User: The target is PTS sugar transporter subunit IIA, from the Terrabacteria group.

Target sequence: MNEILTKDSIILNANITSKDECFNFLVKKAIDLNIATDHDELYKSFWIREKEMSTGFTDGIAIPHAKSSCILRPAIIFIKNNTGIQWESLDGKLVNIIISIIVPQNSENDLHLRLLSKLAKKLMDENFRAQISFSNSVNDIYQELSIVLINT

Starting antibody Fv, numbered sequentially along each chain: VH: EVQLVESGGGLVQPGRSLRLSCTASGFTFDDADIDWVRQAPGKGLEWVAEIGYEDGELHTEYAESVKGRFTISRDDSKSIVYLQMNSLRTEDTALYYCTRFYFSIGEGTPIGGIDVWGKGTTVTVSS VL: DIQMTQSPSSVSASVGDRVTITCRASQSISSYLNWYQQKPGKAPKLLIYKASILRSGVPSRFSGSGSGTDFTLTISSLQPEDFASYFCQQFYSGVKTFGGGTKVEME

The predicted pose of the binder on its target:
């Protein structure tokens, strides 16, 4: 059973206006889904990682990620936002797709790196990017993201 | 330590076959693509083939120059990649490197490249 | 397959010289291009990821630029250890084509 991704962690049509608001949203969602236990610790963990170097990727996508003792299990939270968010992305574009990866502190040292690698490889696939951008279906996005996690 | 060790090279006549092996250690074997890259004496690098997983399915790709003659395969229980080379030609003469092509996101920067090279195994196709 | 045309095929240079090597792709590859260095008798090693990002431990005299079809590797002040062959490689498609290489040799 792959519990890293659930349909409840796929949010469409969000109206987030800033990166900071996005981190608060991600933290609230993680707590509501019993993925994490401490709002302030997880929020701080997102900002610690972001301040090292922006997690903005290319083509309107950001991959904010955190590793913390307050995280109970590995998880992916997907957000499709209605508008662009300033994220200081590599290509200078605004971000409207957020794919967040969070893992427990005591997970395998490379687990989040392995998840990020699988996602990075898949994001280079033009058809995959088109499908997550085009679809307005939680089920479709769930299936596309679940493919990324095969053999995890 | 991440290592790739090639074996199986040798001298063969045109039209014959040879199988190369690449033994991997020091990393999670199925997280990365394994590619064969060859270099003819005094010449540049030529990518030959890759094997990896895409969407949980085995994915292979071949250079046009070897398509239909070479087959790449893997045995994950032994952490070995094979390159079966059939119908060998003199222009297949080269040092054959086993390589790891690894995708990574270093601190918000997506990267990919060959980060590990074996020492290579020599294939000579001559009558 | 995407063809990579690398030039020049060789360059004679002295320590301290600025060396520029170019690669041209037969179609746009965005920034999905790497640069490798190979010294005689050795396996190649990766210098630059994704057109412009230096691998950890690579001296700052190496730089890469470009996107789309035209890419450049520059060595701002050549050092004795930089006499080697250099190869670009695209990884935009599933086929990972190399350029023909550039040999940088002592004048």
């Amino acid at each position: 059973m792959n519990e890293i991704l659930t349909k409840d962690s796929i949010i469409l049509n969000a109206n987030i206006t800033s990166k900071d608001e996005c981190f608060n949203f991600l933290v609230k969602k993680a707590i509501d889904l019993n993925i994490a236990t401490d709002h302030d610790e997880l929020y701080k963990s997102f900002w610690i990682r972001e301040k090292e170097m922006s997690t903005g990727f290319t083509d309107g996508i950001a991959i904010p990620h955190a590793k913390s003792s307050c995280i109970l299990r590995p998880a992916i939270i997907f957000i499709k936002n209605n508008t662009g968010i300033q994220w200081e992305s590599l290509d200078g574009k605004l971000v409207n797709i957020i794919i967040s990866i969070i893992v427990p502190q005591n997970s395998e040292n490379d687990l989040h790196l392995r998840l990020l690698s699988k996602l990075a490889k898949k994001l280079m696939d033009e058809n995959f990017r088109a499908q997550i951008s085009f679809s307005n279906s939680v089920n479709d996005i769930y299936q596309e993201l679940s493919i990324v996690l095969i053999n995890t | 330590e991440v290592q790739l060790v090639e074996s199986g090279g040798g001298l063969v006549q045109p039209g014959r076959s040879l199988r190369l092996s690449c033994t991997a250690s020091g990393f999670t074997f199925d997280d990365a693509d394994i590619d064969w890259v060859r270099q003819a004496p005094g010449k540049g690098l030529e990518w030959v083939a890759e094997i990896g997983y895409e969407d949980g399915e085995l994915h292979t790709e071949y250079a046009e120059s070897v398509k239909g003659r070479f087959t790449i395969s893997r045995d994950d229980s032994k952490s070995i990649v094979y390159l079966q080379m059939n119908s060998l030609r003199t222009e297949d003469t080269a040092l054959y490197y086993c390589t790891r092509f690894y995708f990574s996101i270093g601190e918000g920067t997506p990267i990919g490249g060959i980060d590990v090279w074996g020492k290579g195994t020599t294939v000579t196709v001559s009558s | 397959d995407i063809q990579m045309t690398q030039s020049p095929s060789s360059v004679s240079a002295s320590v301290g010289d600025r060396v520029t090597i170019t690669c041209r792709a037969s179609q746009s590859i965005s920034s999905y291009l790497n640069w490798y260095q190979q010294k005689p008798g050795k396996a190649p090693k990766l210098l630059i990821y994704k057109a412009s990002i230096l691998r950890s431990g690579v001296p700052s005299r190496f730089s890469g630029s470009g996107s789309g079809t035209d890419f450049t590797l520059t060595i701002s002040s050549l050092q004795p250890e930089d006499f080697a062959s250099y190869f670009c490689q695209q990884f935009y498609s599933g086929v990972k084509t190399f350029g023909g290489g550039t040999k940088v040799e002592m004048e």

Every structure and binding outcome here is predicted, not measured.

In the first round, what does heavy Pro110→Phe do?

Model: Computed binding stays level, so the start remains the running best. In CDR-H3, proline rests against target Phe57 and Leu90. Phenylalanine keeps Phe57 but trades Leu90 for Ala120 and Met124, perhaps an even exchange of nonpolar contacts.

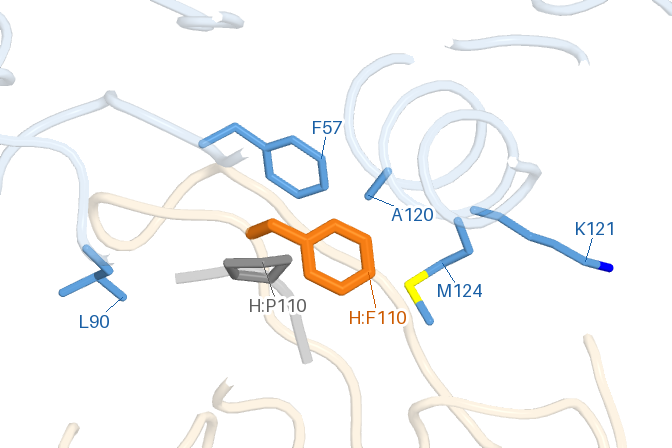
Heavy Pro110→Phe, old side chain gray and new orange, with target Phe57, Leu90, Ala120 and Met124 in blue. Each close-up shows one of several predicted models, with close polar atoms joined by dashes; a bond that most other predictions lack is treated as absent in the text.

User: What about heavy Tyr53→Lys with light Tyr32→Asp?

Model: That is a predicted loss. Heavy Tyr53 made a backbone hydrogen bond to target Lys121, and light Tyr32 lay against target Met124. The variant has no reliable pose, so its contacts cannot explain the drop.

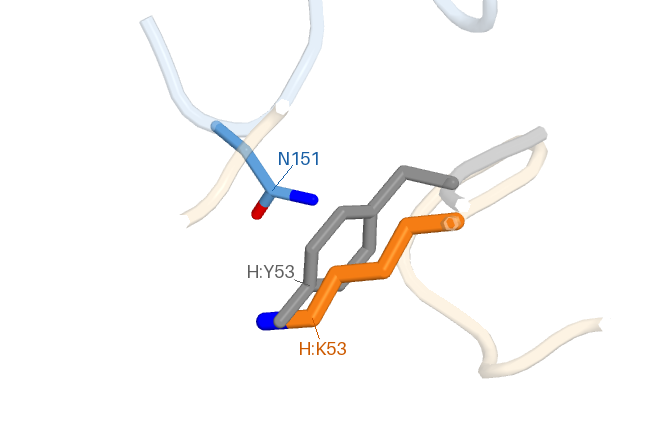
Heavy Tyr53→Lys, with target Asn151.

User: And heavy Gly56→Tyr with light Tyr32→Met?

Model: Computed binding goes down sharply. Heavy Gly56 grazed target Ile150 and Asn151, while light Tyr32 met target Met124. Added bulk or the lost ring could be responsible, but the new pose is too uncertain to tell.

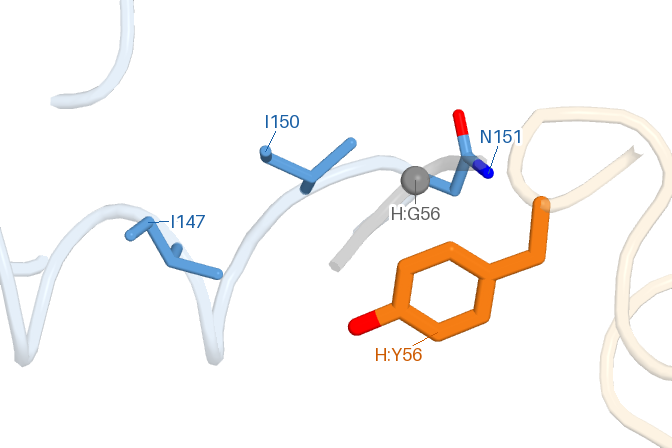
Heavy Gly56→Tyr laid onto the earlier pose, with target Ile147, Ile150 and Asn151.

User: How do heavy Tyr53→Asn and heavy Gly108→Ala fare?

Model: They bring a large predicted loss. The tyrosine bonded to target Lys121, and the glycine skimmed target Arg49 and Ser54 through Gly56. No dependable pose emerges, and neither edit can be singled out.

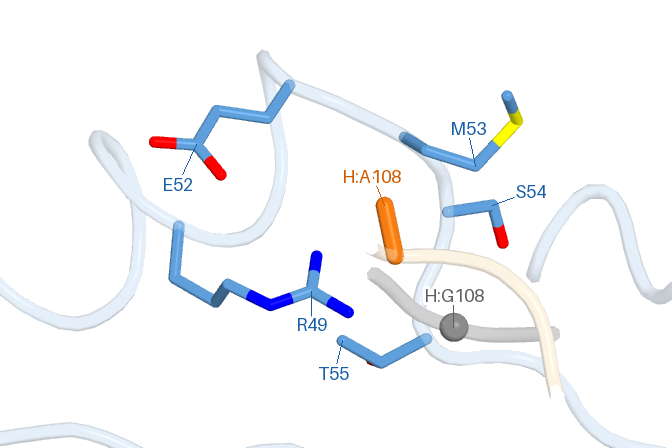
Heavy Gly108→Ala, with target Arg49, Ser54 and Thr55.

User: What does heavy Gly108→Arg do alone?

Model: Predicted binding is about the same, and the edit is not kept. Arginine only brushes target Met53, while heavy Ile105 takes over target Phe57 from heavy Pro110. Glycine thus seems dispensable here.

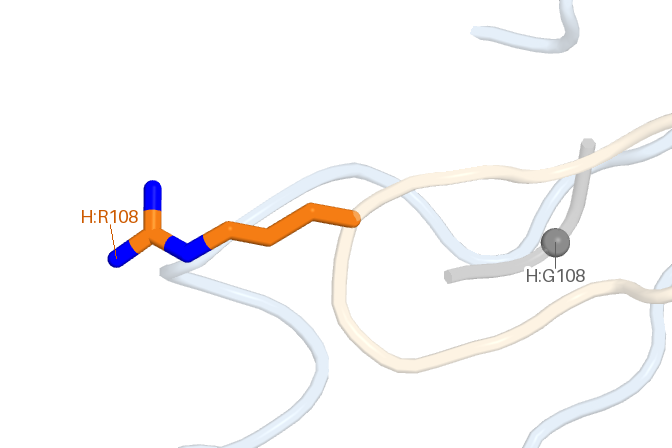
Heavy Gly108→Arg, with the old binder laid onto the new pose and no target residue close enough to draw.

User: And heavy Gly112→Ala?

Model: Computed binding goes up, making this the running best. Glycine had no lasting contact, whereas alanine lightly touches target Met124, which light Phe91 releases. Heavy Ile105 gains target Phe57, heavy Glu107 reaches target Leu113, and light Lys50 forms a salt bridge with target Asp59. The methyl group may help by settling CDR-H3.

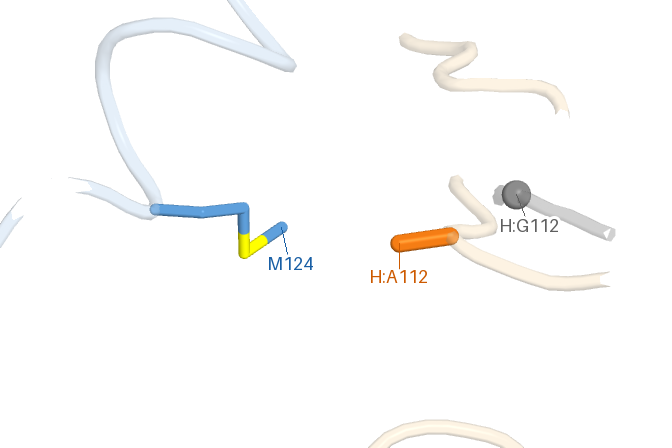
Heavy Gly112→Ala, with target Met124.

User: What about heavy Thr28→Ala with light Tyr92→Phe?

Model: The prediction is essentially unchanged, so neither carries forward. Alanine meets target Arg114 as threonine did, and phenylalanine loses a faint contact with target Glu126. Heavy Asp30 gains a salt bridge to target Arg114, and heavy Gly56 a backbone hydrogen bond to target Asn151, without net benefit.

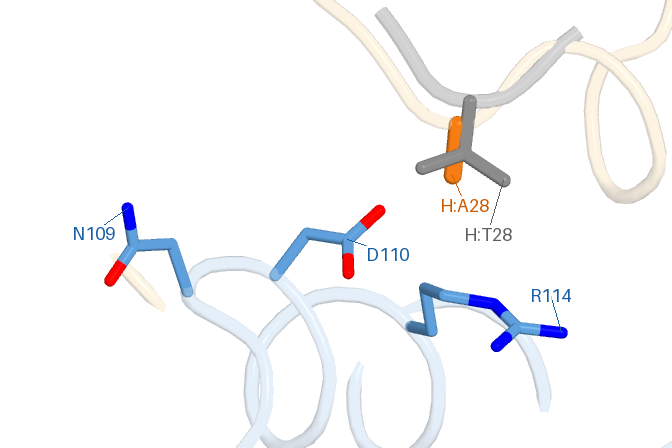
Heavy Thr28→Ala, with target Asn109, Asp110 and Arg114.

User: How does heavy Gly56→His fare?

Model: It gives a predicted loss. Histidine sits against target Ile150 and hydrogen-bonds to its backbone and that of Ile147, but heavy Pro110 leaves target Phe57. Despite touching less, glycine may better suit the shape of CDR-H2.

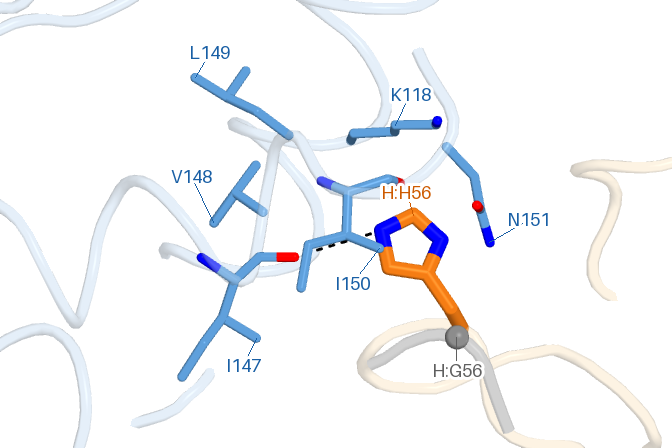
Heavy Gly56→His, with target Ile147, Ile150 and Asn151.

User: And heavy Thr28→Tyr with light Tyr92→Lys?

Model: This round is a predicted gain, and both edits join the running best. Heavy Tyr28 keeps the contact with target Arg114, while light Lys92 turns a glancing touch on target Glu126 into a salt bridge. Heavy Tyr102 also gains target Ser117, though heavy Pro110 loses target Phe57. The charge pairing plausibly helps, but neither edit is isolated.

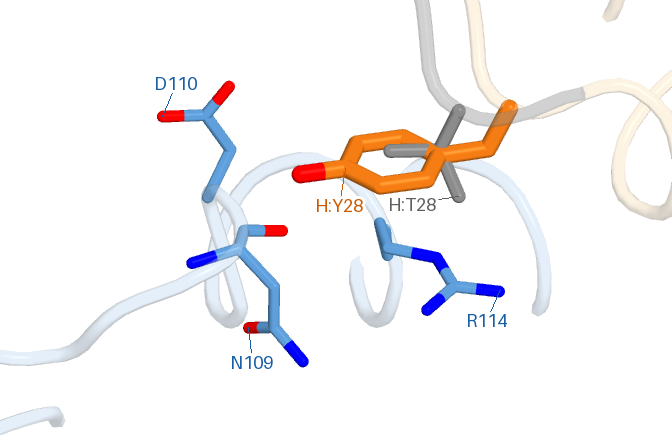
Heavy Thr28→Tyr, with target Asn109, Asp110 and Arg114.

User: What do heavy Gly56→Thr and heavy Ser104→Trp do?

Model: Computed binding goes down. Both original residues hardly reached the target; threonine now meets its Ile150, and tryptophan its His65, Leu116 and Ser117. Other contacts form too, but heavy Phe103 loses its backbone hydrogen bond to target Ser117, and heavy Ile105 leaves target Phe57 and Ile63. The added bulk may displace more useful interactions.

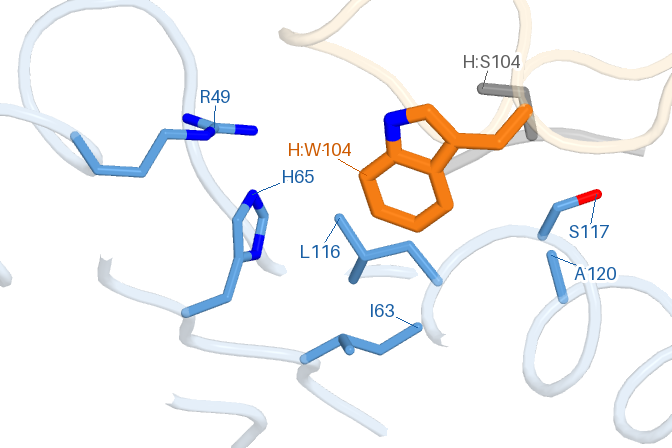
Heavy Ser104→Trp, with target His65, Leu116 and Ser117.

User: What about light Tyr32→Leu with light Lys50→Arg?

Model: The result is a predicted loss. Tyrosine lay against target Met124 and Glu126, hydrogen-bonding to Arg129 and the Met124 backbone; leucine merely grazes Met124. Arginine keeps target Thr58 and Met124 but lacks lysine's salt bridge to Asp59. Either loss of polar contact could matter.

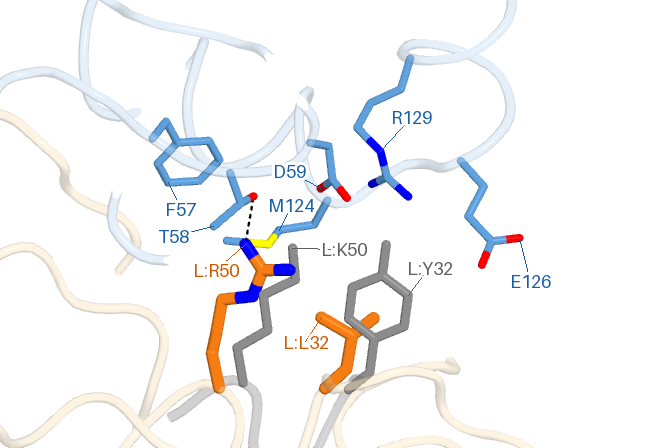
Light Lys50→Arg and Tyr32→Leu, with target Thr58, Asp59, Met124, Glu126 and Arg129.

User: And light Ile53→Leu?

Model: Computed binding holds steady, and the running best stands. Both side chains rest on target Leu90, consistent with their similar size and nonpolar character.

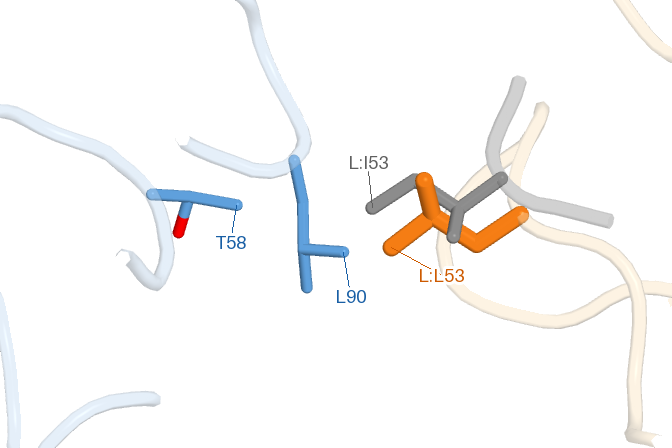
Light Ile53→Leu, with target Thr58 and Leu90.

User: How does heavy Ile105→Val fare?

Model: No real change is predicted, so isoleucine stays. Valine retains target Phe57, Ile63 and Ala120 and adds Leu116, suggesting that this hydrophobic patch accepts a smaller side chain.

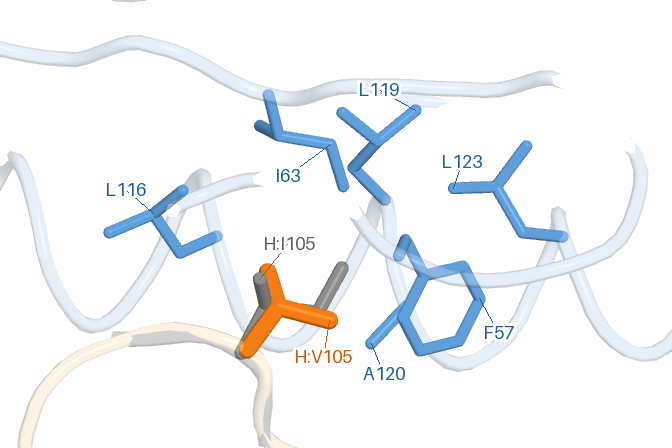
Heavy Ile105→Val, with target Phe57, Ile63, Leu116 and Ala120.

User: What about heavy Phe103→Leu with heavy Gly106→Tyr?

Model: Together they give a predicted loss. Leucine keeps target Lys121 but gives up Ala120, Met124 and the backbone bond to Ser117. Tyrosine meets target Leu113, where glycine skimmed Arg49, His65 and Leu116. Heavy Tyr102 also loses target Ser117, and light Lys50 nears the like-charged target Arg129. Losing the phenylalanine ring is a plausible but unisolated cause.

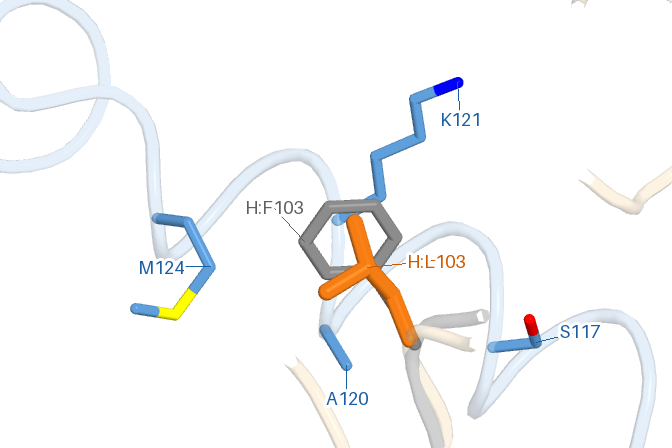
Heavy Phe103→Leu, with target Ser117, Ala120, Lys121 and Met124.

User: And heavy Asp33→Glu with heavy Ile105→Phe?

Model: Computed binding comes out about even, and neither is kept. The pose shifts, with phenylalanine adding target Leu116, Leu119 and Leu123. The salt bridge to target Lys121 passes from heavy position 33 to heavy Glu54. Elsewhere, lost packing on target Ala120, Leu90 and Met124 may offset the new contacts.

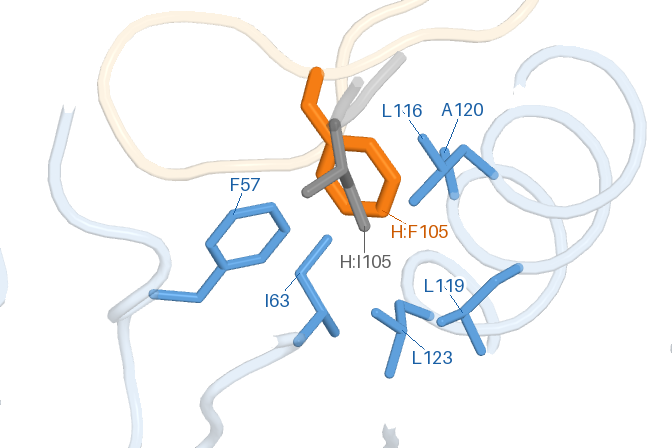
Heavy Ile105→Phe, with target Phe57, Ile63, Leu116, Leu119 and Leu123.

User: What do heavy Asp30→Pro and light Ile53→Leu do?

Model: Computed binding goes up, and both enter the running best. Neither residue at heavy 30 holds a steady contact, and light 53 still meets target Leu90, so contacts don't explain it. Since the leucine alone was neutral, proline may help by stiffening CDR-H1, or the two may act together.

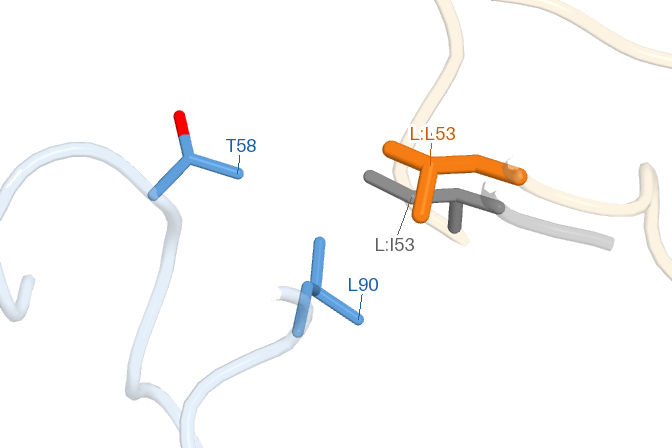
Light Ile53→Leu, with target Thr58 and Leu90.

User: Which design is best overall?

Model: That last one, with a large predicted gain over the start. It carries heavy Thr28→Tyr, Asp30→Pro and Gly112→Ala, plus light Ile53→Leu and Tyr92→Lys.

Its sequence: VH: EVQLVESGGGLVQPGRSLRLSCTASGFYFPDADIDWVRQAPGKGLEWVAEIGYEDGELHTEYAESVKGRFTISRDDSKSIVYLQMNSLRTEDTALYYCTRFYFSIGEGTPIAGIDVWGKGTTVTVSS VL: DIQMTQSPSSVSASVGDRVTITCRASQSISSYLNWYQQKPGKAPKLLIYKASLLRSGVPSRFSGSGSGTDFTLTISSLQPEDFASYFCQQFKSGVKTFGGGTKVEME

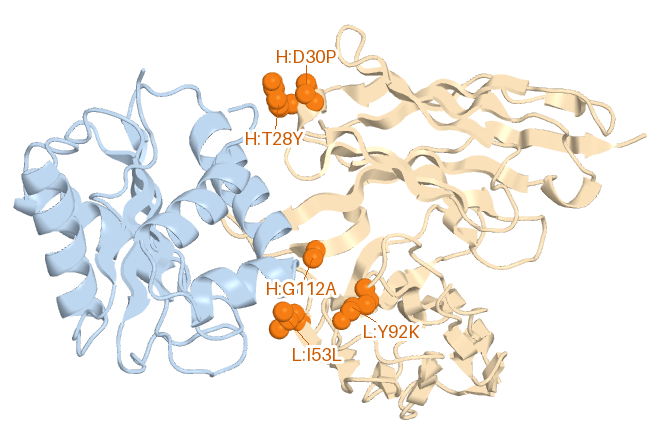
The whole final complex, target pale blue and binder pale orange, with side chains that differ from the start as orange spheres.

User: What does this target want from a binder?

Model: The predictions favor a hydrophobic center ringed by complementary charges. Heavy Phe103 covers target Ala120, Lys121 and Met124, while heavy 105 meets target Phe57 and Ile63 and accepts nonpolar side chains of several sizes. Light Tyr32 supplies a ring and hydrogen bonds around target Met124 and Arg129, and leucine or isoleucine at light 53 suits target Leu90.

Around these, heavy Asp31, Asp33 and Asp55 pair with target Arg114, Lys118, Lys121 and Lys122, while light Lys50 and Lys92 pair with target Asp59 and Glu126. Alanine is favored at heavy 112, as are heavy Tyr28 and Pro30 alongside their partner edits.

The predictions argue against enlarging heavy Gly56. From paired edits only, they also discourage replacing light Tyr32, light Lys50, heavy Tyr53 or heavy Phe103, and putting large rings at heavy 104 or 106, even where these add contacts.